The target was the MmcQ/YjbR family DNA-binding protein from Brevundimonas.

Target sequence: MTKDEVDALIMALPGAEHSTAYGQPCWRIAGKFLTRLRAEDDSLALDVGSIERRDMLVEVDPEVFHITDHYRPYAYALIRIERVDPDWLKAELASRWRKVALAKLRKAHPEMAEAG

Starting minibinder sequence: GKLSNKEIFEAIKSDPELYKEALERREEYKKNPAEGKAKLFDFYIEVLKKKNPDVELPSKADYEPAVSQMAGIIFYLKSQ

Computed backbone of the complex, before any changes:
């Protein structure tokens, strides 16, 4: 995916906004941090739910997923936007949105509820 | 005697019958997680034995970690 495609995908989420964190560009959901694009490698730094899941992703698809030592103690994966499947990223961002968005925002957007 | 995430993933991806079964087990797990756990463990055993017929089978203590590992992998598979 291109940077513009990633931006369009994220900005489609309810409450999504361009912002900064520690002087660096990021996306927030109604003020809550969602993700950022690393300029160093065009990777999204995204919380994928657990360290175990992050390790699995890096092991099964290292062309897409990686970490640096800084991220090792956290449930973050670094996701190369050039290599990631857009459908997978869309679903993953929606999953993260459901965890980041406050209850008022989630109630306003029942269409964002997890299927199933 | 345990398989890594990569070993399981590659075994499933390289075998069309295992791939089809993995997707079926994923759907069963979504519908009934309690019943789906037992079937995922059986699938884990099937994959172990295909990789190495002489592999030492997992103990009872390995049940939940094996199910969790298999679940994580099959939910990453593309449905296409």
């Amino acid at each position: 995916m291109t940077k513009d495609e990633v931006d369009a995908l994220i900005m489609a989420l309810p409450g999504a906004e361009h912002s900064t964190a520690y002087g660096q560009p990021c996306w927030r959901i109604a003020g809550k941090f969602l993700t950022r694009l690393r300029a160093e490698d065009d990777s999204l730094a995204l919380d994928v739910g657990s360290i175990e899941r992050r390790d699995m992703l890096v092991e099964v698809d290292p062309e897409v997923f990686h970490i640096t030592d800084h991220y090792r103690p956290y449930a973050y994966a670094l996701i190369r936007i050039e290599r990631v499947d857009p459908d997978w990223l869309k679903a993953e961002l929606a999953s993260r949105w459901r965890k980041v968005a406050l209850a008022k925002l989630r109630k306003a957007h029942p269409e964002m509820a997890e299927a199933g | 005697g345990k398989l890594s995430n990569k070993e399981i993933f590659e075994a499933i991806k390289s075998d069309p019958e295992l791939y089809k079964e993995a997707l079926e087990r994923r759907e069963e797990y979504k519908k009934n997680p309690a019943e789906g756990k037992a079937k995922l463990f059986d699938f884990y055993i099937e994959v172990l034995k295909k990789k190495n017929p002489d592999v030492e089978l997992p103990s009872k203590a390995d049940y939940e970690p094996a199910v969790s590992q298999m679940a994580g992998i099959i939910f990453y598979l593309k449905s296409q």

All structures and effects on binding described here came from computation rather than measurement.

The first variant carried the replacement I73A, in helix 4 of the binder, and its predicted effect was strongly negative. In the starting design, I73 lay against target M56, a flexible, nonpolar side chain on a helix. With alanine, no reliable model of the complex was obtained. A lone methyl group probably could not cover the methionine as isoleucine had. The starting design remained the incumbent, the best design so far.

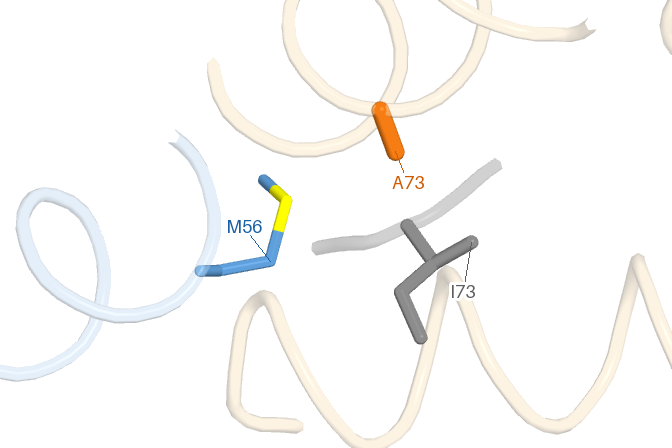
Binder replacement I73A beside target M56, with the old side chain in gray, the new one in orange and the target residue in blue. These views use one predicted model apiece and draw its polar contacts as dashes; only those that persist from model to model count as bonds in the text.

F9G, in helix 1 of the binder, also had a large negative predicted effect. The F9 ring had rested on target V60, and without it the binder could not be placed with confidence. Glycine removes the whole side chain and tends to destabilize helices, so lost nonpolar contact and a weakened helix 1 were both plausible causes.

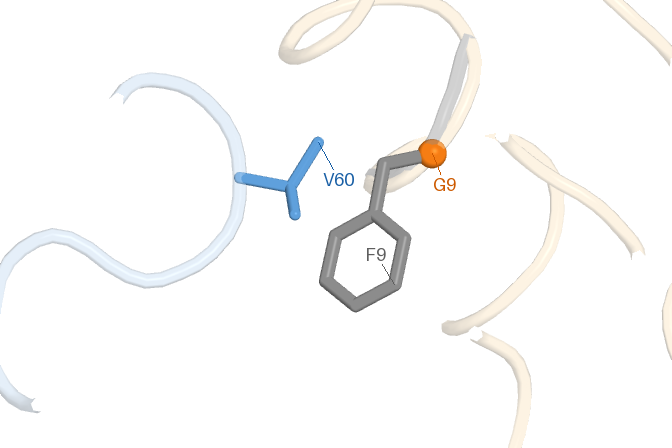
F9G and target V60, with the variant superimposed on the earlier design's pose.

For F9L, the predicted effect was strongly negative as well. Leucine is hydrophobic and well suited to helices, yet exchanging it for the ring that contacted target V60 left the binding mode uncertain. Hydrophobicity alone therefore appeared insufficient, and the position may have needed the reach or flat face of phenylalanine.

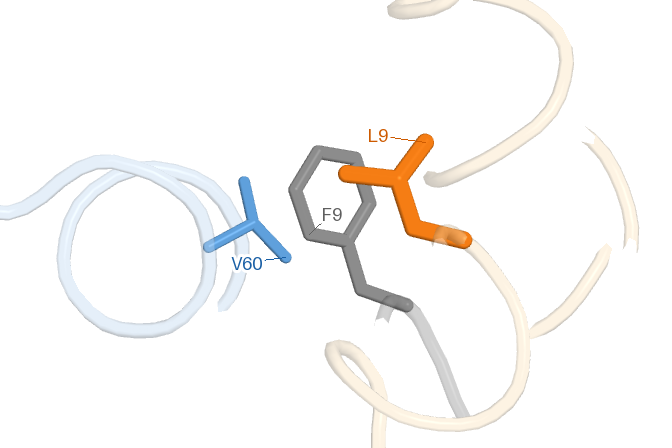
F9L in the binder, shown with target V60.

The replacement Y76K, in binder helix 4, produced a large negative predicted effect. Y76 had the broadest set of contacts in the interface: it sat against target L57, V60, D61, F65 and W88 and formed a hydrogen bond to D61. The lysine variant gave no dependable complex. Although lysine could in principle pair with the aspartate, its slender, charged side chain was probably a poor substitute for a ring among so many nonpolar residues.

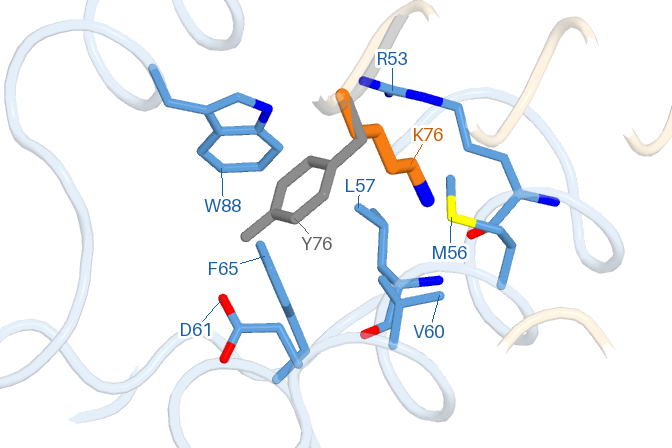
Y76K overlaid on the earlier design's pose, with target residues including L57, V60, D61, F65 and W88.

With Y76R, the predicted effect was again strongly negative. Arginine offers a planar group that can stack on aromatic rings and donate hydrogen bonds, but no convincing arrangement emerged to replace the tyrosine contacts. Together with the lysine result, this suggested that a charge complementary to target D61 could not make up for a poor match to the hydrophobic patch beside it.

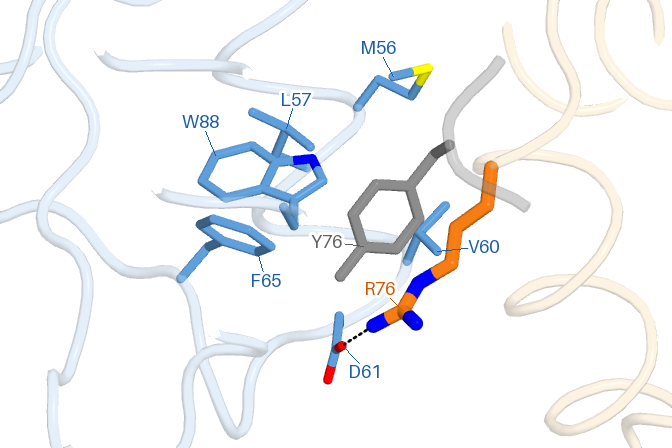
Y76R among target M56, L57, V60, D61, F65 and W88.

N5S, in binder helix 1, had a negative predicted effect, though a less severe one. N5 had contacted target M56 and E59 and was hydrogen-bonded to E59. Serine kept the contact with M56 but lost both interactions with E59. Its hydroxyl can donate a hydrogen bond, so the likely difficulty was that the shorter side chain did not reach the glutamate.

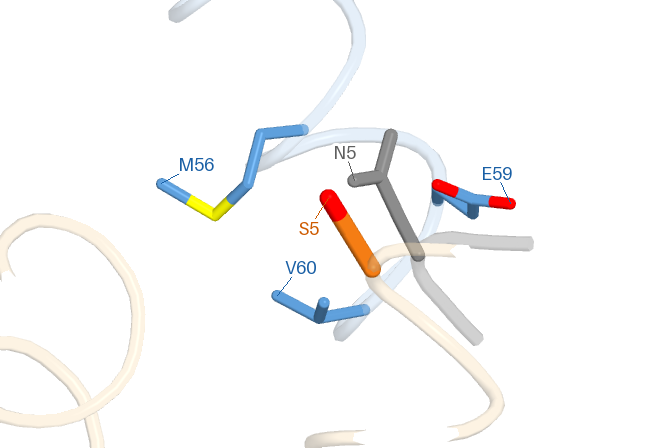
N5S alongside target M56, E59 and V60.

The predicted effect of K78L, in binder helix 4, was positive. K78 had lain against D85 in a target loop, whereas leucine made no persistent contact with the target. The contacts thus did not explain the gain, particularly as lysine and aspartate carry opposite charges. Leucine may have stabilized the end of the binder's own helix. This variant became the incumbent, and K78L was carried forward.

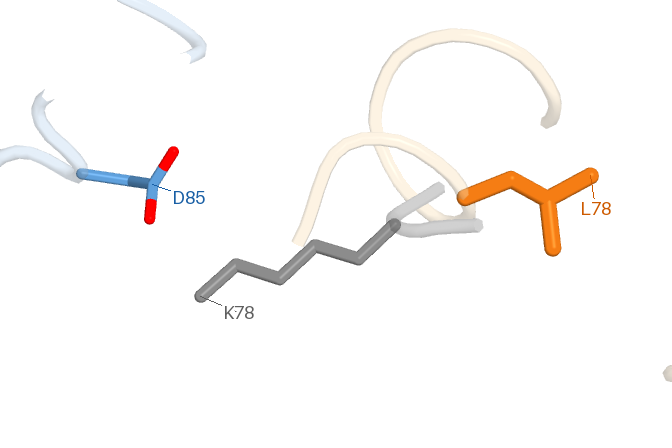
K78L in the binder, shown with target D85.

Y76H, made on the K78L background, had a strongly negative predicted effect. The tyrosine's contacts with target L57, V60, D61, F65 and W88 gave way to an unresolved binding mode. Histidine is aromatic and can form hydrogen bonds, but it is smaller and more polar, and it probably could not both cover the nonpolar patch and reach D61.

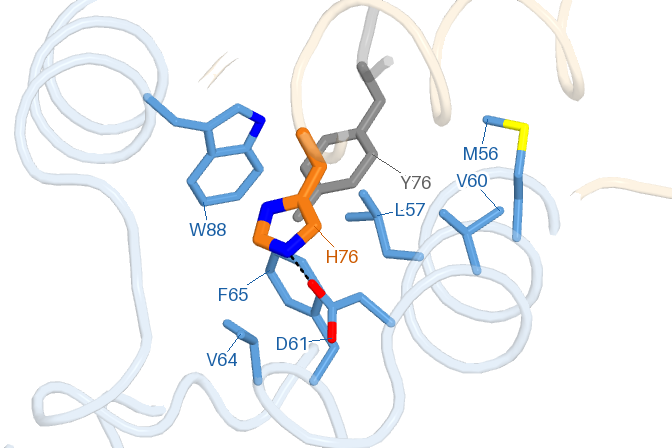
Y76H with target residues including L57, V60, D61, F65 and W88.

At the binder's C-terminus, Q80I gave a positive predicted effect. The glutamine, a loop residue, had only grazed target D61, D85 and W88, while isoleucine settled against D85. A hydrogen bond also appeared elsewhere, between binder S68 in helix 4 and target E52. The compact, branched side chain may have seated the end of the chain better and subtly adjusted helix 4, although the contributions of the two new contacts could not be separated. K78L/Q80I became the incumbent.

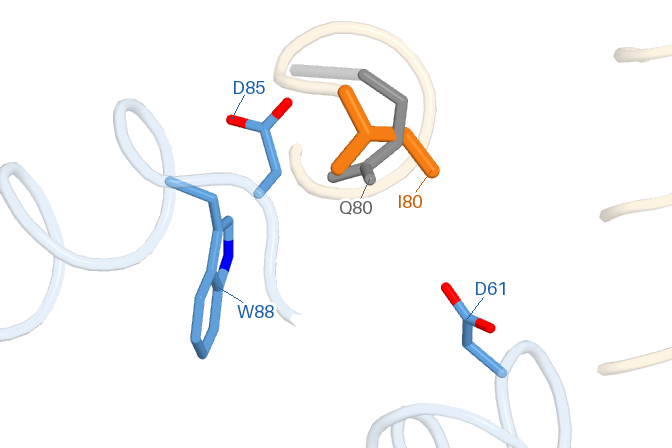
Q80I with target D61, D85 and W88.

When F9Q was added to this incumbent, the predicted effect was strongly negative. With the phenyl ring gone from target V60, the binder had no well-defined position. Glutamine retains some length, but its polar amide is ill suited to a valine side chain, which offers no hydrogen-bonding partner. The result was consistent with a need for a large, flat, nonpolar group.

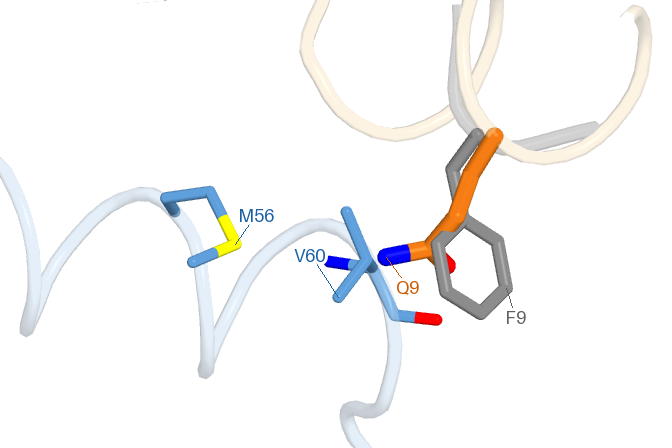
F9Q near target M56 and V60, with the variant placed on the earlier design's pose.

G72A, in binder helix 4, had a large negative predicted effect. G72 had made only marginal contact with target M56, and the alanine variant yielded no trustworthy complex. Because alanine ordinarily stabilizes a helix relative to glycine, a steric cause seemed likely. Even one added methyl group may have hindered the close approach of helix 4 to the target or disturbed the binder's own packing.

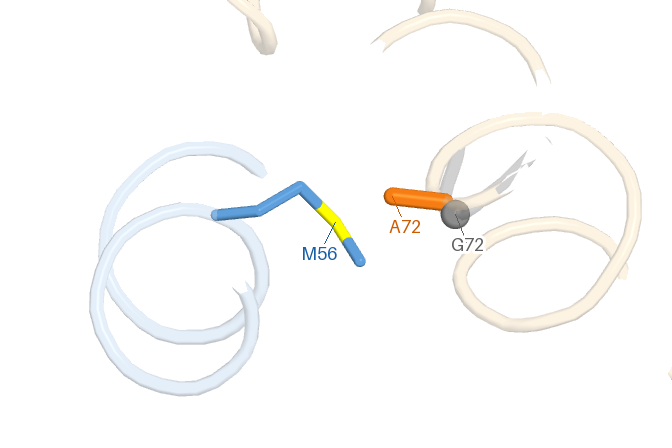
G72A and target M56, with the variant superimposed on the earlier design's pose.

The predicted effect of I73V was essentially neutral. Valine contacted target M56 as isoleucine had, suggesting that a branched aliphatic side chain one carbon smaller still fitted. The hydrogen bond between binder S68 and target E52 was lost without evident cost, which argued against that bond being the main source of the gain from Q80I. The incumbent was retained, with isoleucine at position 73.

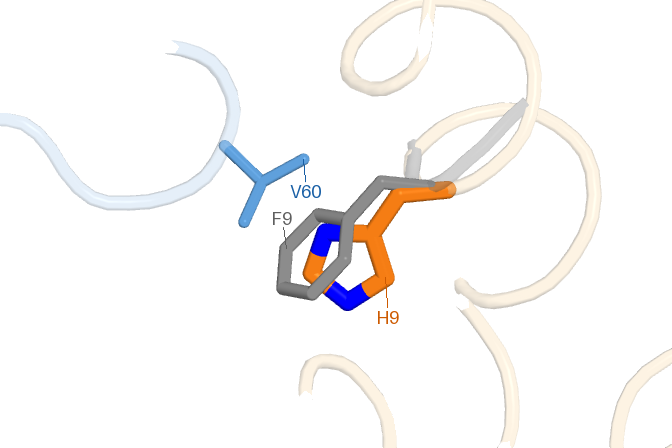
I73V in the binder, beside target M56.

Y76W was strongly negative in its predicted effect. Where tyrosine had fitted against target L57, V60, F65 and W88 while bonding to D61, tryptophan left the complex poorly determined. Its indole is bulkier and presents its hydrogen-bond donor in a different place. Since both a smaller and a larger ring had fared badly, as had two cationic side chains, the site appeared to select for the particular shape and hydroxyl position of tyrosine.

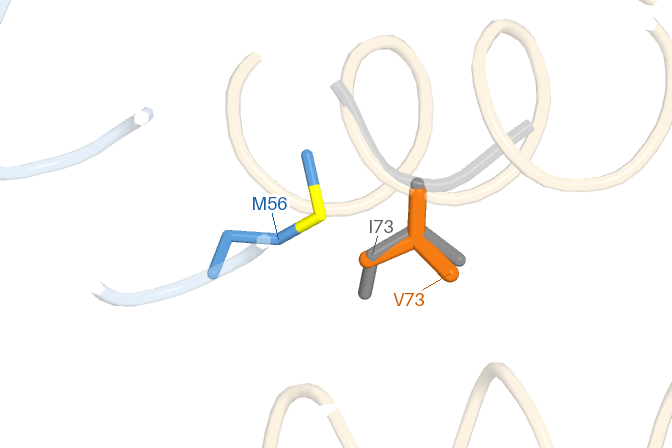
Y76W overlaid on the earlier design's pose, among target M56, L57, V60, D61, F65 and W88.

For I73F, a large negative effect was predicted. The isoleucine contact with target M56 was not succeeded by any reliably modelled interface. A rigid phenyl ring was probably too large, or wrongly shaped, for the space. Taken with the alanine and valine variants, this pointed to a narrow size range at position 73, met by the two β-branched side chains.

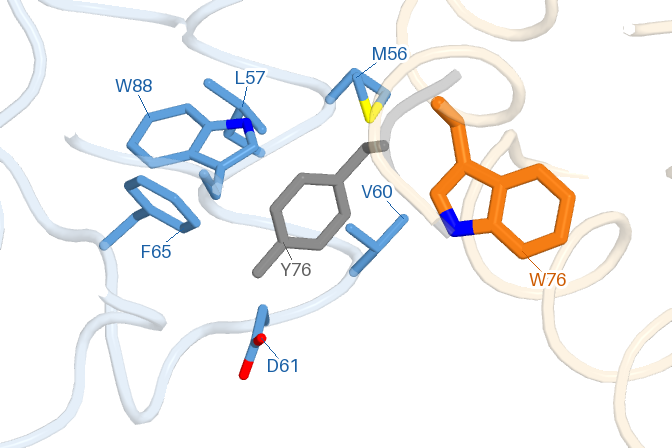
I73F with target M56 and V60.

I80Y, at the binder's terminus, had a strongly negative predicted effect. I80 had rested against target D85, whereas the tyrosine variant could not be confidently positioned. The contacts gave no clear reason for so large a change at a chain end. The long aromatic side chain may have been hard to accommodate where the smaller glutamine and isoleucine had both fitted. The incumbent kept I80.

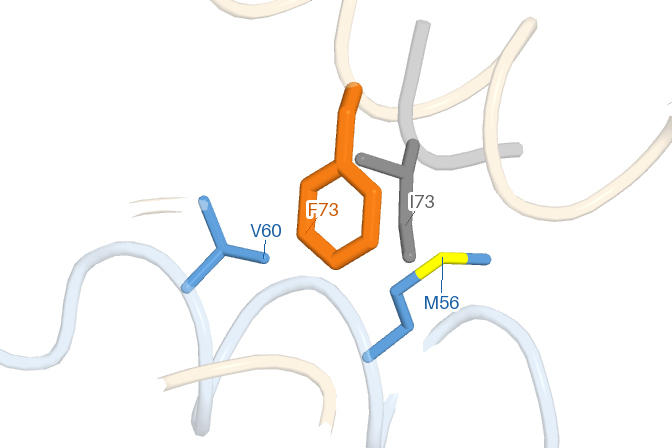
I80Y placed on the earlier design's pose, with target V60, D61, E63, D85 and W88.

The best design overall was K78L/Q80I. Relative to the starting design, the combined predicted effect of its two replacements was strongly positive, and its interface was modelled with confidence.

Final minibinder sequence: GKLSNKEIFEAIKSDPELYKEALERREEYKKNPAEGKAKLFDFYIEVLKKKNPDVELPSKADYEPAVSQMAGIIFYLLSI

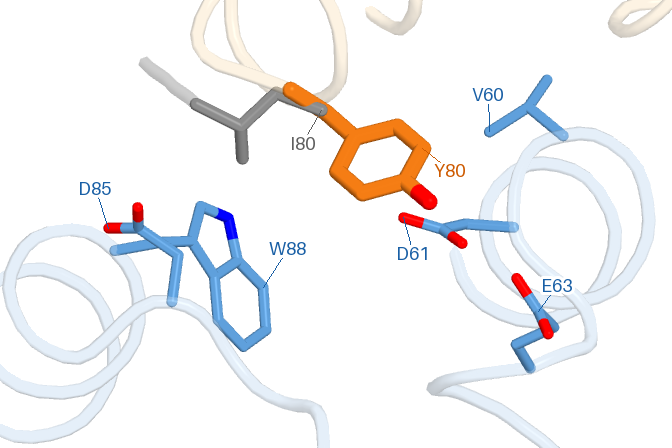

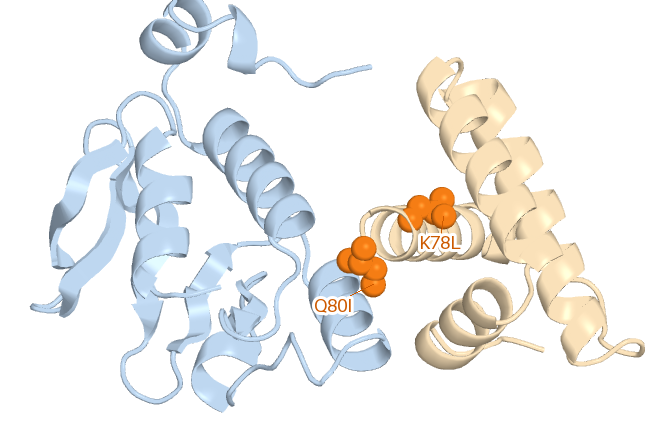

The whole final complex, with the target in pale blue, the binder in pale orange and the side chains that differ from the start as orange spheres.

The predictions favored a binder that covered the target's nonpolar helical residues M56, L57 and V60, together with F65 and W88, using closely fitted side chains from helices 1 and 4. On the binder, this meant tyrosine at 76 to span the hydrophobic patch and hydrogen-bond to target D61, phenylalanine at 9 against target V60, isoleucine or valine at 73 against target M56, and glycine at 72. At the acidic margins, the predictions preferred asparagine to serine at binder position 5, where it bonded to target E59, and isoleucine at 80, against target D85. Leucine was preferred to lysine at 78 despite making no lasting target contact, while the bond from binder S68 to target E52 appeared dispensable. The changes to avoid, by these predictions, were a positive charge or a different ring at 76, smaller or more polar residues at 9, alanine or phenylalanine at 73, added bulk at 72 and tyrosine at 80.